User: The target is a TerB family tellurite resistance protein from a Cyclobacteriaceae bacterium.

Target sequence: MDIVSRQRINLLIQLAEIKTVKSESPAARIVKRVAKECDFPDKDLNQLLKSPEPIGTFGALSPNQKAKYIYNLGELMASIKFSNHKTLLCQKFAYDLGYSKGEFSSIVNKVQQLKEQSTSDSSQEEAYLRITA

Starting binder sequence: SRRQERLRALAERAVRRFPDDPEARRALGAARRGDPSAAADLERFLSRALLSVPLGNHEELEFLMRAYAEFDRIQ

This is the structural model for those sequences.
């Protein structure tokens, strides 16, 4: 388990405001999928769900790592009805990752298109990352 | 009213945390006077401050996240 994966999962948990991944909510499915993709131990995931950590700087991220972050932010925006402050938080994090407001809006629209064209969240993410590589 | 009292209390917390911020001060002044603009002024401060706060400033980020969430609950 690496620090970048932990920070990403922590961010998603806090934006989604979930305390468990056992439900069938879109937010729980997204977090559970990301944790599985990162081989993130269930014990560590349960710790973050119970006691989320402070959101820190992103550090030096590769383009692929940034693409994963931005895809997950777009996926939450497309799947969950956010309050005003959560919408603004997503825009702030996209900005801090190096994406303008217009660029992030386009990414959310692209994620929505992929969800309409695909039967699986994993294949949607793979298709997105392949296009943006 | 209770809504007006909660808005003023939140604006007071904002100025206590950001004493030199003119938008926070404007929101507090409006809230103390009972101006109809108080909610809009406070939201303007919260949104601008949240967008601009560096991620490494954990205490300010946490305050702004909680304050804006409280603002949404007041509305």
């Amino acid at each position: 388990m690496d620090i970048v994966s932990r920070q990403r999962i922590n961010l998603l948990i806090q934006l989604a405001e979930i305390k468990t991944v056992k439900s069938e909510s879109p937010a729980a499915r997204i977090v559970k999928r990301v944790a599985k993709e990162c081989d993130f131990p269930d014990k560590d995931l349960n710790q973050l769900l119970k006691s989320p950590e402070p959101i820190g700087t992103f550090g030096a991220l590769s383009p692929n790592q940034k693409a994963k972050y931005i895809y997950n932010l777009g996926e939450l925006m497309a799947s969950i009805k956010f309050s005003n402050h959560k919408t603004l938080l997503c825009q702030k994090f996209a900005y801090d990752l190096g994406y303008s407001k217009g660029e992030f809006s386009s990414i959310v629209n692209k994620v929505q298109q992929l969800k309409e064209q695909s039967t699986s969240d994993s294949s949607q993410e793979e298709a997105y990352l392949r296009i943006t590589a | 009213s209770r809504r007006q009292e909660r808005l003023r209390a939140l604006a007071e917390r904002a100025v206590r945390r950001f004493p030199d911020d003119p938008e926070a001060r404007r929101a507090l002044g409006a809230a103390r006077r009972g101006d109809p603009s108080a909610a809009a002024d406070l939201e303007r401060f919260l949104s601008r401050a949240l967008l601009s706060v560096p991620l490494g400033n954990h205490e300010e980020l946490e305050f702004l996240m909680r304050a804006y969430a409280e603002f949404d609950r007041i509305q």

Model: All structures and outcomes discussed here come from computational predictions assessed at the binding interface, not from measurements.

User: What happens with H to R at position 58, in the binder's fourth helix?

Model: The edit is computed to be neutral, so the starting design remains the incumbent. H58 hydrogen bonds to the backbone of target I55, whereas R58 rests against target P54. The new contact may make up for the lost bond, or that bond may contribute little.

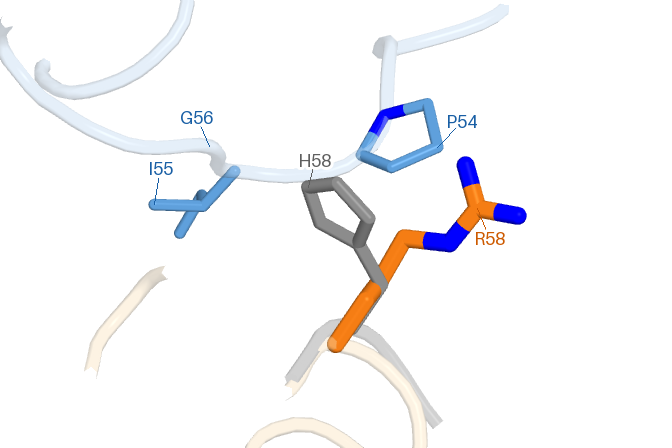
H to R at binder position 58, with the old side chain in gray, the new one in orange, and target P54, I55 and G56 in blue. The close-ups each come from a single predicted structure, whose polar contacts are dashed; the text follows the consensus of the predictions, so the two can differ.

User: And H to S at position 58?

Model: This variant also comes out level with the incumbent, which stays. Serine only grazes target I55 and does not reproduce histidine's hydrogen bond. That suggests neither the bond nor a large side chain is essential here.

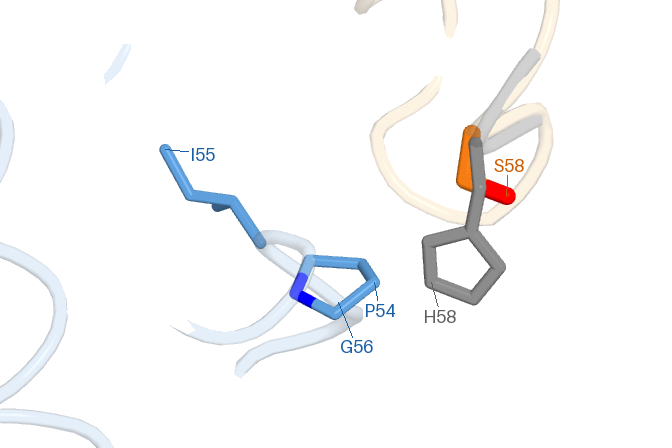
H to S at binder position 58, beside target P54, I55 and G56.

User: What about D to E at position 72, further along that helix?

Model: It is computed to be favorable, and the variant becomes the incumbent. D72 hydrogen bonds to the side chain and backbone of target H85. E72 keeps those bonds, lies against H85, and adds bonds to target S83 and the backbone of N84. The extra methylene probably lets the carboxylate reach more donors at the start of this target helix. Elsewhere, the backbone of binder L51 gains a hydrogen bond to target K92.

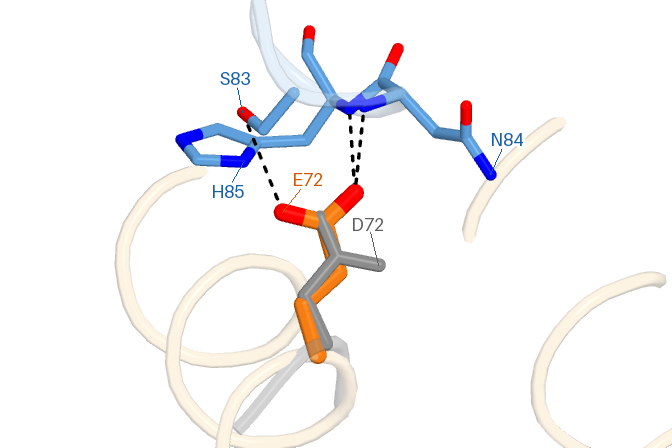
D to E at binder position 72, with target S83, N84 and H85.

User: How does E to D at position 62 fare?

Model: The predictions show essentially no change, and the incumbent keeps E62. This fourth-helix glutamate only brushes target Q14, P54 and I55, and the shorter aspartate makes no lasting contact. There seems to be little to lose by shortening it.

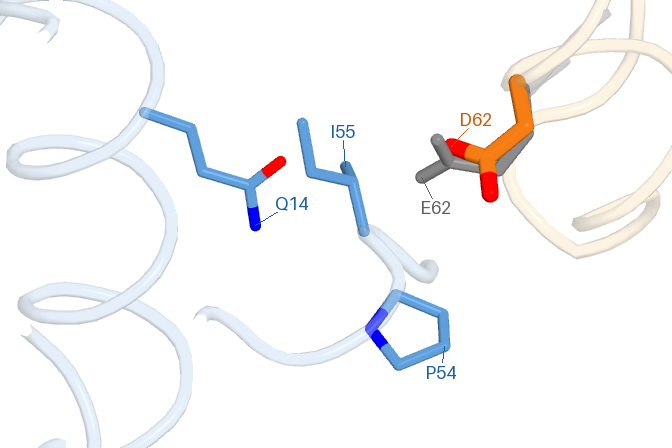
E to D at binder position 62, near target Q14, P54 and I55.

User: What does V to D at position 53 do, in the loop between the binder's third and fourth helices?

Model: That edit is computed to be strongly unfavorable and is dropped. V53 hydrogen bonds through its backbone to target K92, but with aspartate the binder cannot be placed reliably on the target. A nearby lysine might seem to invite an acid, yet the charge could disturb the loop or be costly to remove from water. Without a dependable structure, those are guesses.

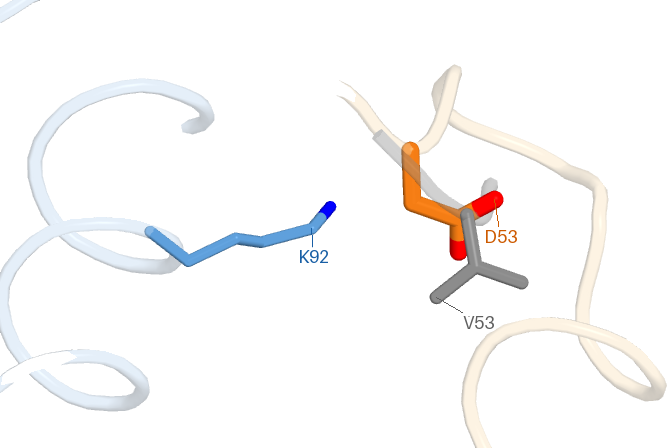
V to D at binder position 53, with target K92.

User: And V to I at position 53?

Model: Isoleucine is computed to be neutral, so valine stays. The backbone bond from this position to target K92 survives, although the one from binder L51 is lost. Valine and isoleucine are both hydrophobic and branched near the backbone, which may preserve the loop's shape in a way aspartate does not.

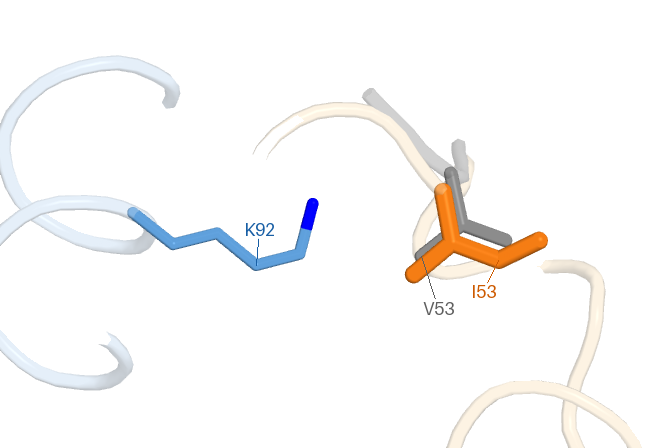
V to I at binder position 53, with target K92.

User: What about H to L at position 58?

Model: The result is computed to be strongly unfavorable, and H58 is retained. In the incumbent, histidine sits against target P54 and bonds to the backbone of I55, while the leucine variant yields no trustworthy bound arrangement. Since arginine and serine are tolerated in the starting design, this position appears to need polarity more than a particular size.

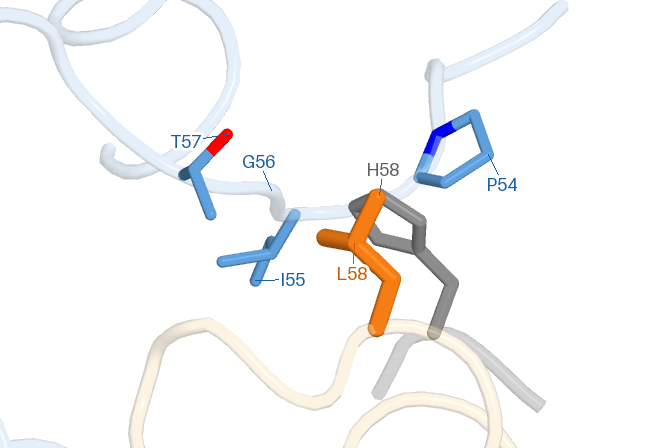
H to L at binder position 58, alongside target P54, I55, G56 and T57.

User: How does A to D at position 69, in the fourth helix, turn out?

Model: Aspartate is computed to be unfavorable there, leaving the incumbent unchanged. A69 makes only light contact with target H85. D69 presses more closely on that histidine, but the backbone bond from binder L51 to target K92 disappears. The larger side chain may shift how the binder sits.

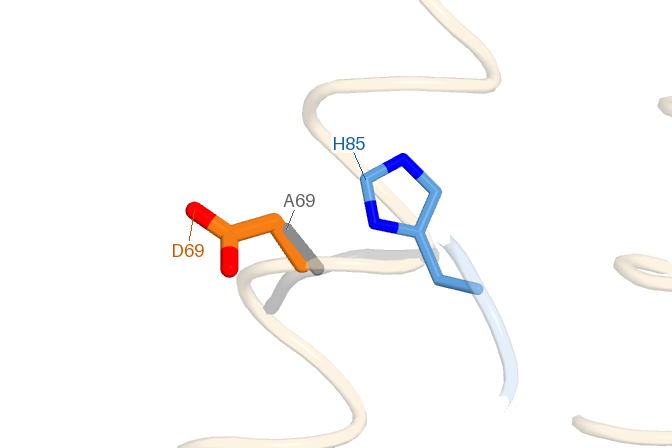
A to D at binder position 69, next to target H85.

User: And A to H at position 69?

Model: This too is computed to be unfavorable, so alanine stays. H69 makes fuller contact with target H85 than alanine does, and the contacts alone do not explain the decline. With two chemically different replacements both doing worse, limited room is a plausible reading.

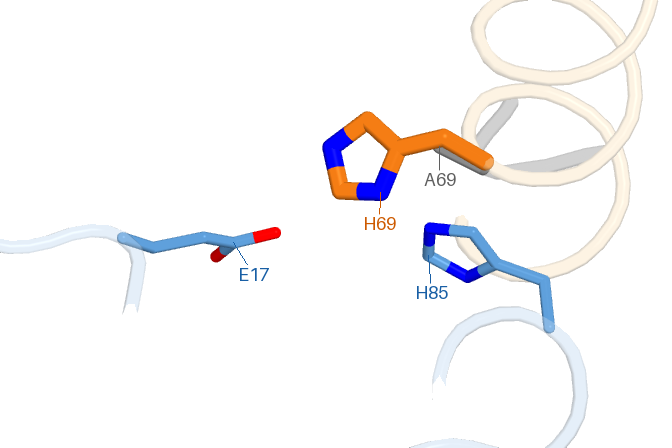
A to H at binder position 69, with target E17 and H85.

User: What happens with M to Y at position 65, a helical turn earlier?

Model: The edit is computed to be strongly favorable, giving a new incumbent with both Y65 and E72. M65 lies against target I55 and L89. Y65 keeps the L89 contact and meets target H85 and K86, while binder L61 gains contact with target K92. The broad, rigid ring probably covers this face of the target helix better than flexible methionine.

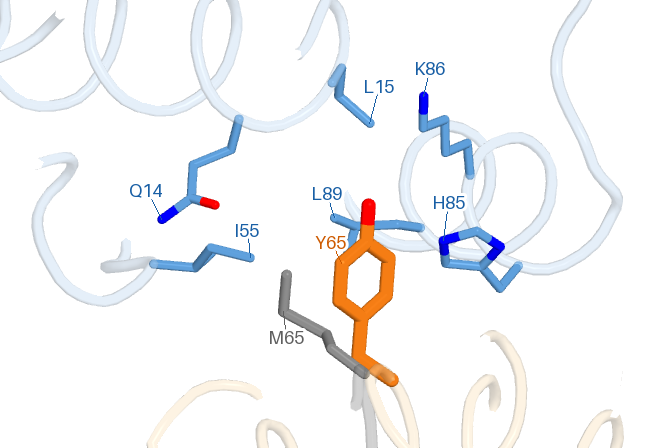
M to Y at binder position 65, among target Q14, L15, I55, H85, K86 and L89.

User: What about E to Y at position 43, in the third helix?

Model: It is computed to be unfavorable and is not carried forward. E43 just skims target N84, and tyrosine finds no consistent partner, although binder L51 gains contact with target K92. The cause is unclear from these contacts, but a position largely facing water may suit a charged residue better than an aromatic one.

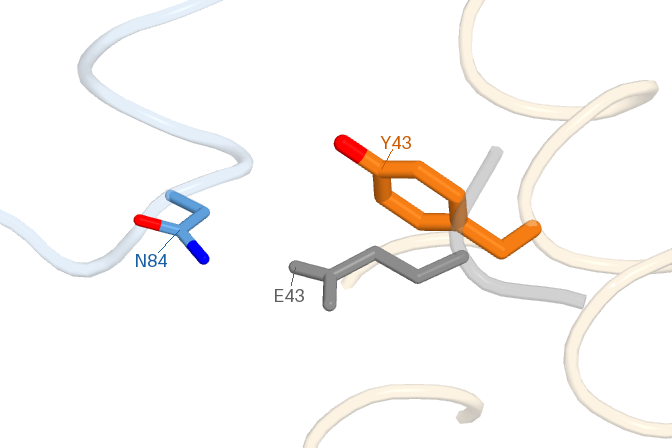
E to Y at binder position 43, with target N84.

User: How does L to P at position 61 fare?

Model: Proline is computed to be strongly unfavorable, so the incumbent stands. L61 leans on target K92, whereas P61 has no persistent contact with the target. New contacts from binder L51 to target K92 and from binder E62 to target P54 do not compensate. Proline lacks the backbone amide hydrogen used in helical bonding, so it may distort the fourth helix as well as removing leucine's nonpolar surface.

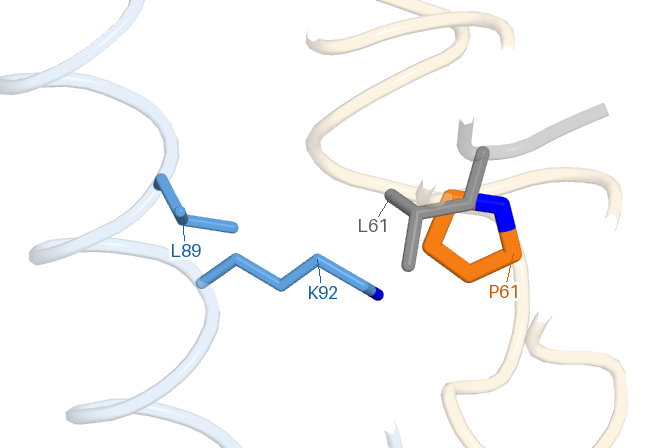
L to P at binder position 61, near target L89 and K92.

User: What does E to S at position 72 do?

Model: This variant is computed to be strongly unfavorable, and E72 stays. Glutamate bonds to target S83 and H85 and to the backbone of N84 and H85, while serine hardly reaches S83 and H85. Binder Y65 also loses contact with target K86. Serine can form hydrogen bonds, but being short and uncharged, it seems unable to sustain this network.

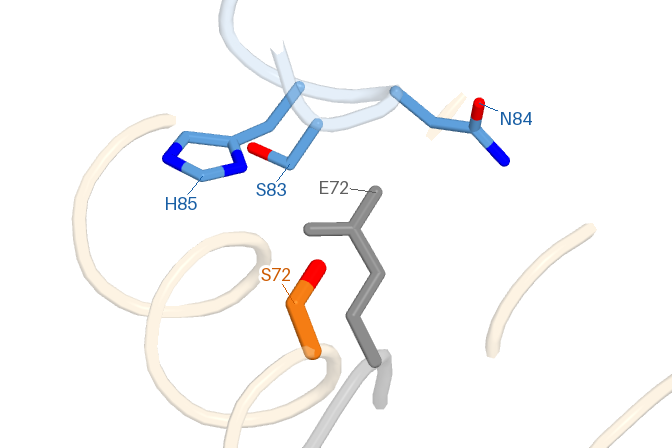
E to S at binder position 72, with target S83, N84 and H85.

User: And Y to K at position 65?

Model: Lysine is computed to be unfavorable, so tyrosine is kept. K65 still touches target L89 and adds a hydrogen bond to target Q14, and binder E62 gains contact with target P54. However, the ring's contacts with target H85 and K86 are gone. Broad coverage appears to be worth more here than the new polar bond.

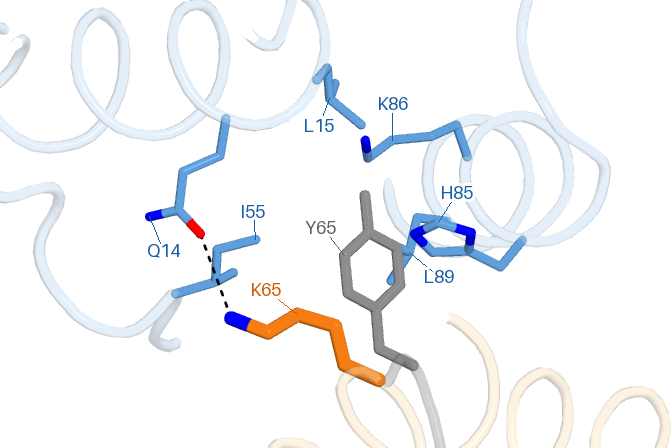
Y to K at binder position 65, among target Q14, L15, I55, H85, K86 and L89.

User: What about E to Q at position 62?

Model: The edit is computed to be favorable, and Q62 joins Y65 and E72 in the incumbent. Before the edit, E62 has no stable contact with the target. Q62 hydrogen bonds to target Q14 and the backbone of I55, and rests on P54. Its amide retains glutamate's reach but can also donate hydrogen bonds, which may explain its advantage over either acid. Elsewhere, binder L55 gains a backbone-to-backbone bond with target T57 and binder L51 meets target K92, while binder E72 loses its bond to target S83.

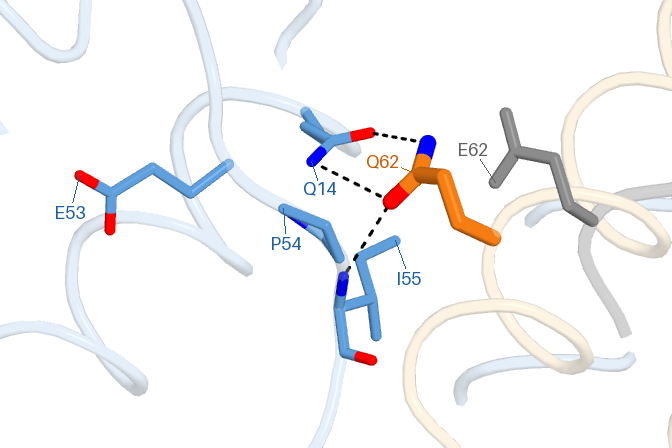
E to Q at binder position 62, with target Q14, E53, P54 and I55.

User: How does E to Q at position 72 turn out?

Model: Here the same exchange is computed to be strongly unfavorable, and the incumbent keeps glutamate. Q72 still touches target N84 and bonds to the H85 side chain, but loses glutamate's bonds to the backbone of both residues. Contacts from binder L50 to target L88 and from binder L51 to target K92 also vanish. The lengths are similar, so charge is the likely difference: backbone amides at the start of a helix suit a carboxylate.

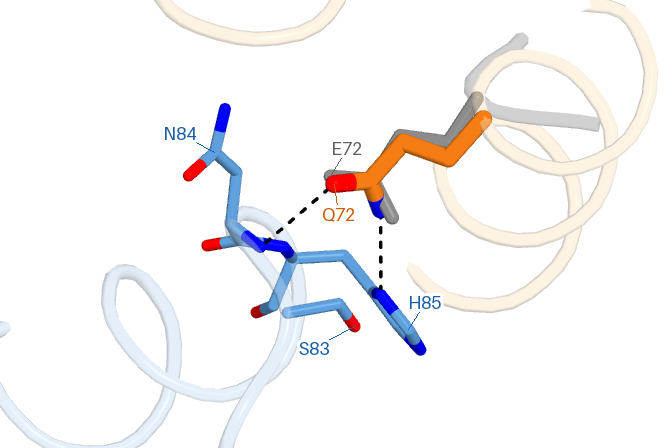
E to Q at binder position 72, with target S83, N84 and H85.

User: Which design is best overall?

Model: It is the incumbent carrying D to E at position 72, M to Y at position 65 and E to Q at position 62. Together these edits are computed to be strongly favorable relative to the start, and the interface is predicted with confidence.

Final binder sequence: SRRQERLRALAERAVRRFPDDPEARRALGAARRGDPSAAADLERFLSRALLSVPLGNHEELQFLYRAYAEFERIQ

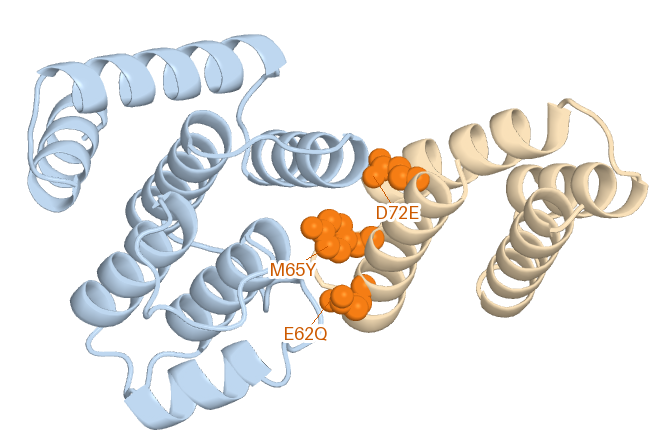
The whole final complex, with the target in pale blue, the binder in pale orange, and side chains that differ from the start as orange spheres.

User: What does this target want from a binder?

Model: The predictions favor a long acidic side chain at binder position 72, reaching the backbone of target N84 and H85. At position 65 they favor a broad ring, with tyrosine covering target L15, I55, H85, K86 and L89 in the final model. At position 62 they favor a neutral amide that bonds to target Q14 and the I55 backbone.

Around these, binder L50, L51, L55, L61 and Y68 lay largely nonpolar surface against a patch including target I55, H85, L88, K92 and F93, although only L61 among them is probed by an edit. The backbones of binder L50, L51 and V53 bond to target K92. The modelled preferences are for a branched hydrophobic residue at binder position 53, a polar one at 58 and a small one at 69.

On the binder, the predictions argue most strongly against aspartate at 53, leucine at 58, proline at 61, and serine or glutamine at 72. They also disfavor tyrosine at 43, lysine in place of tyrosine at 65, and aspartate or histidine at 69.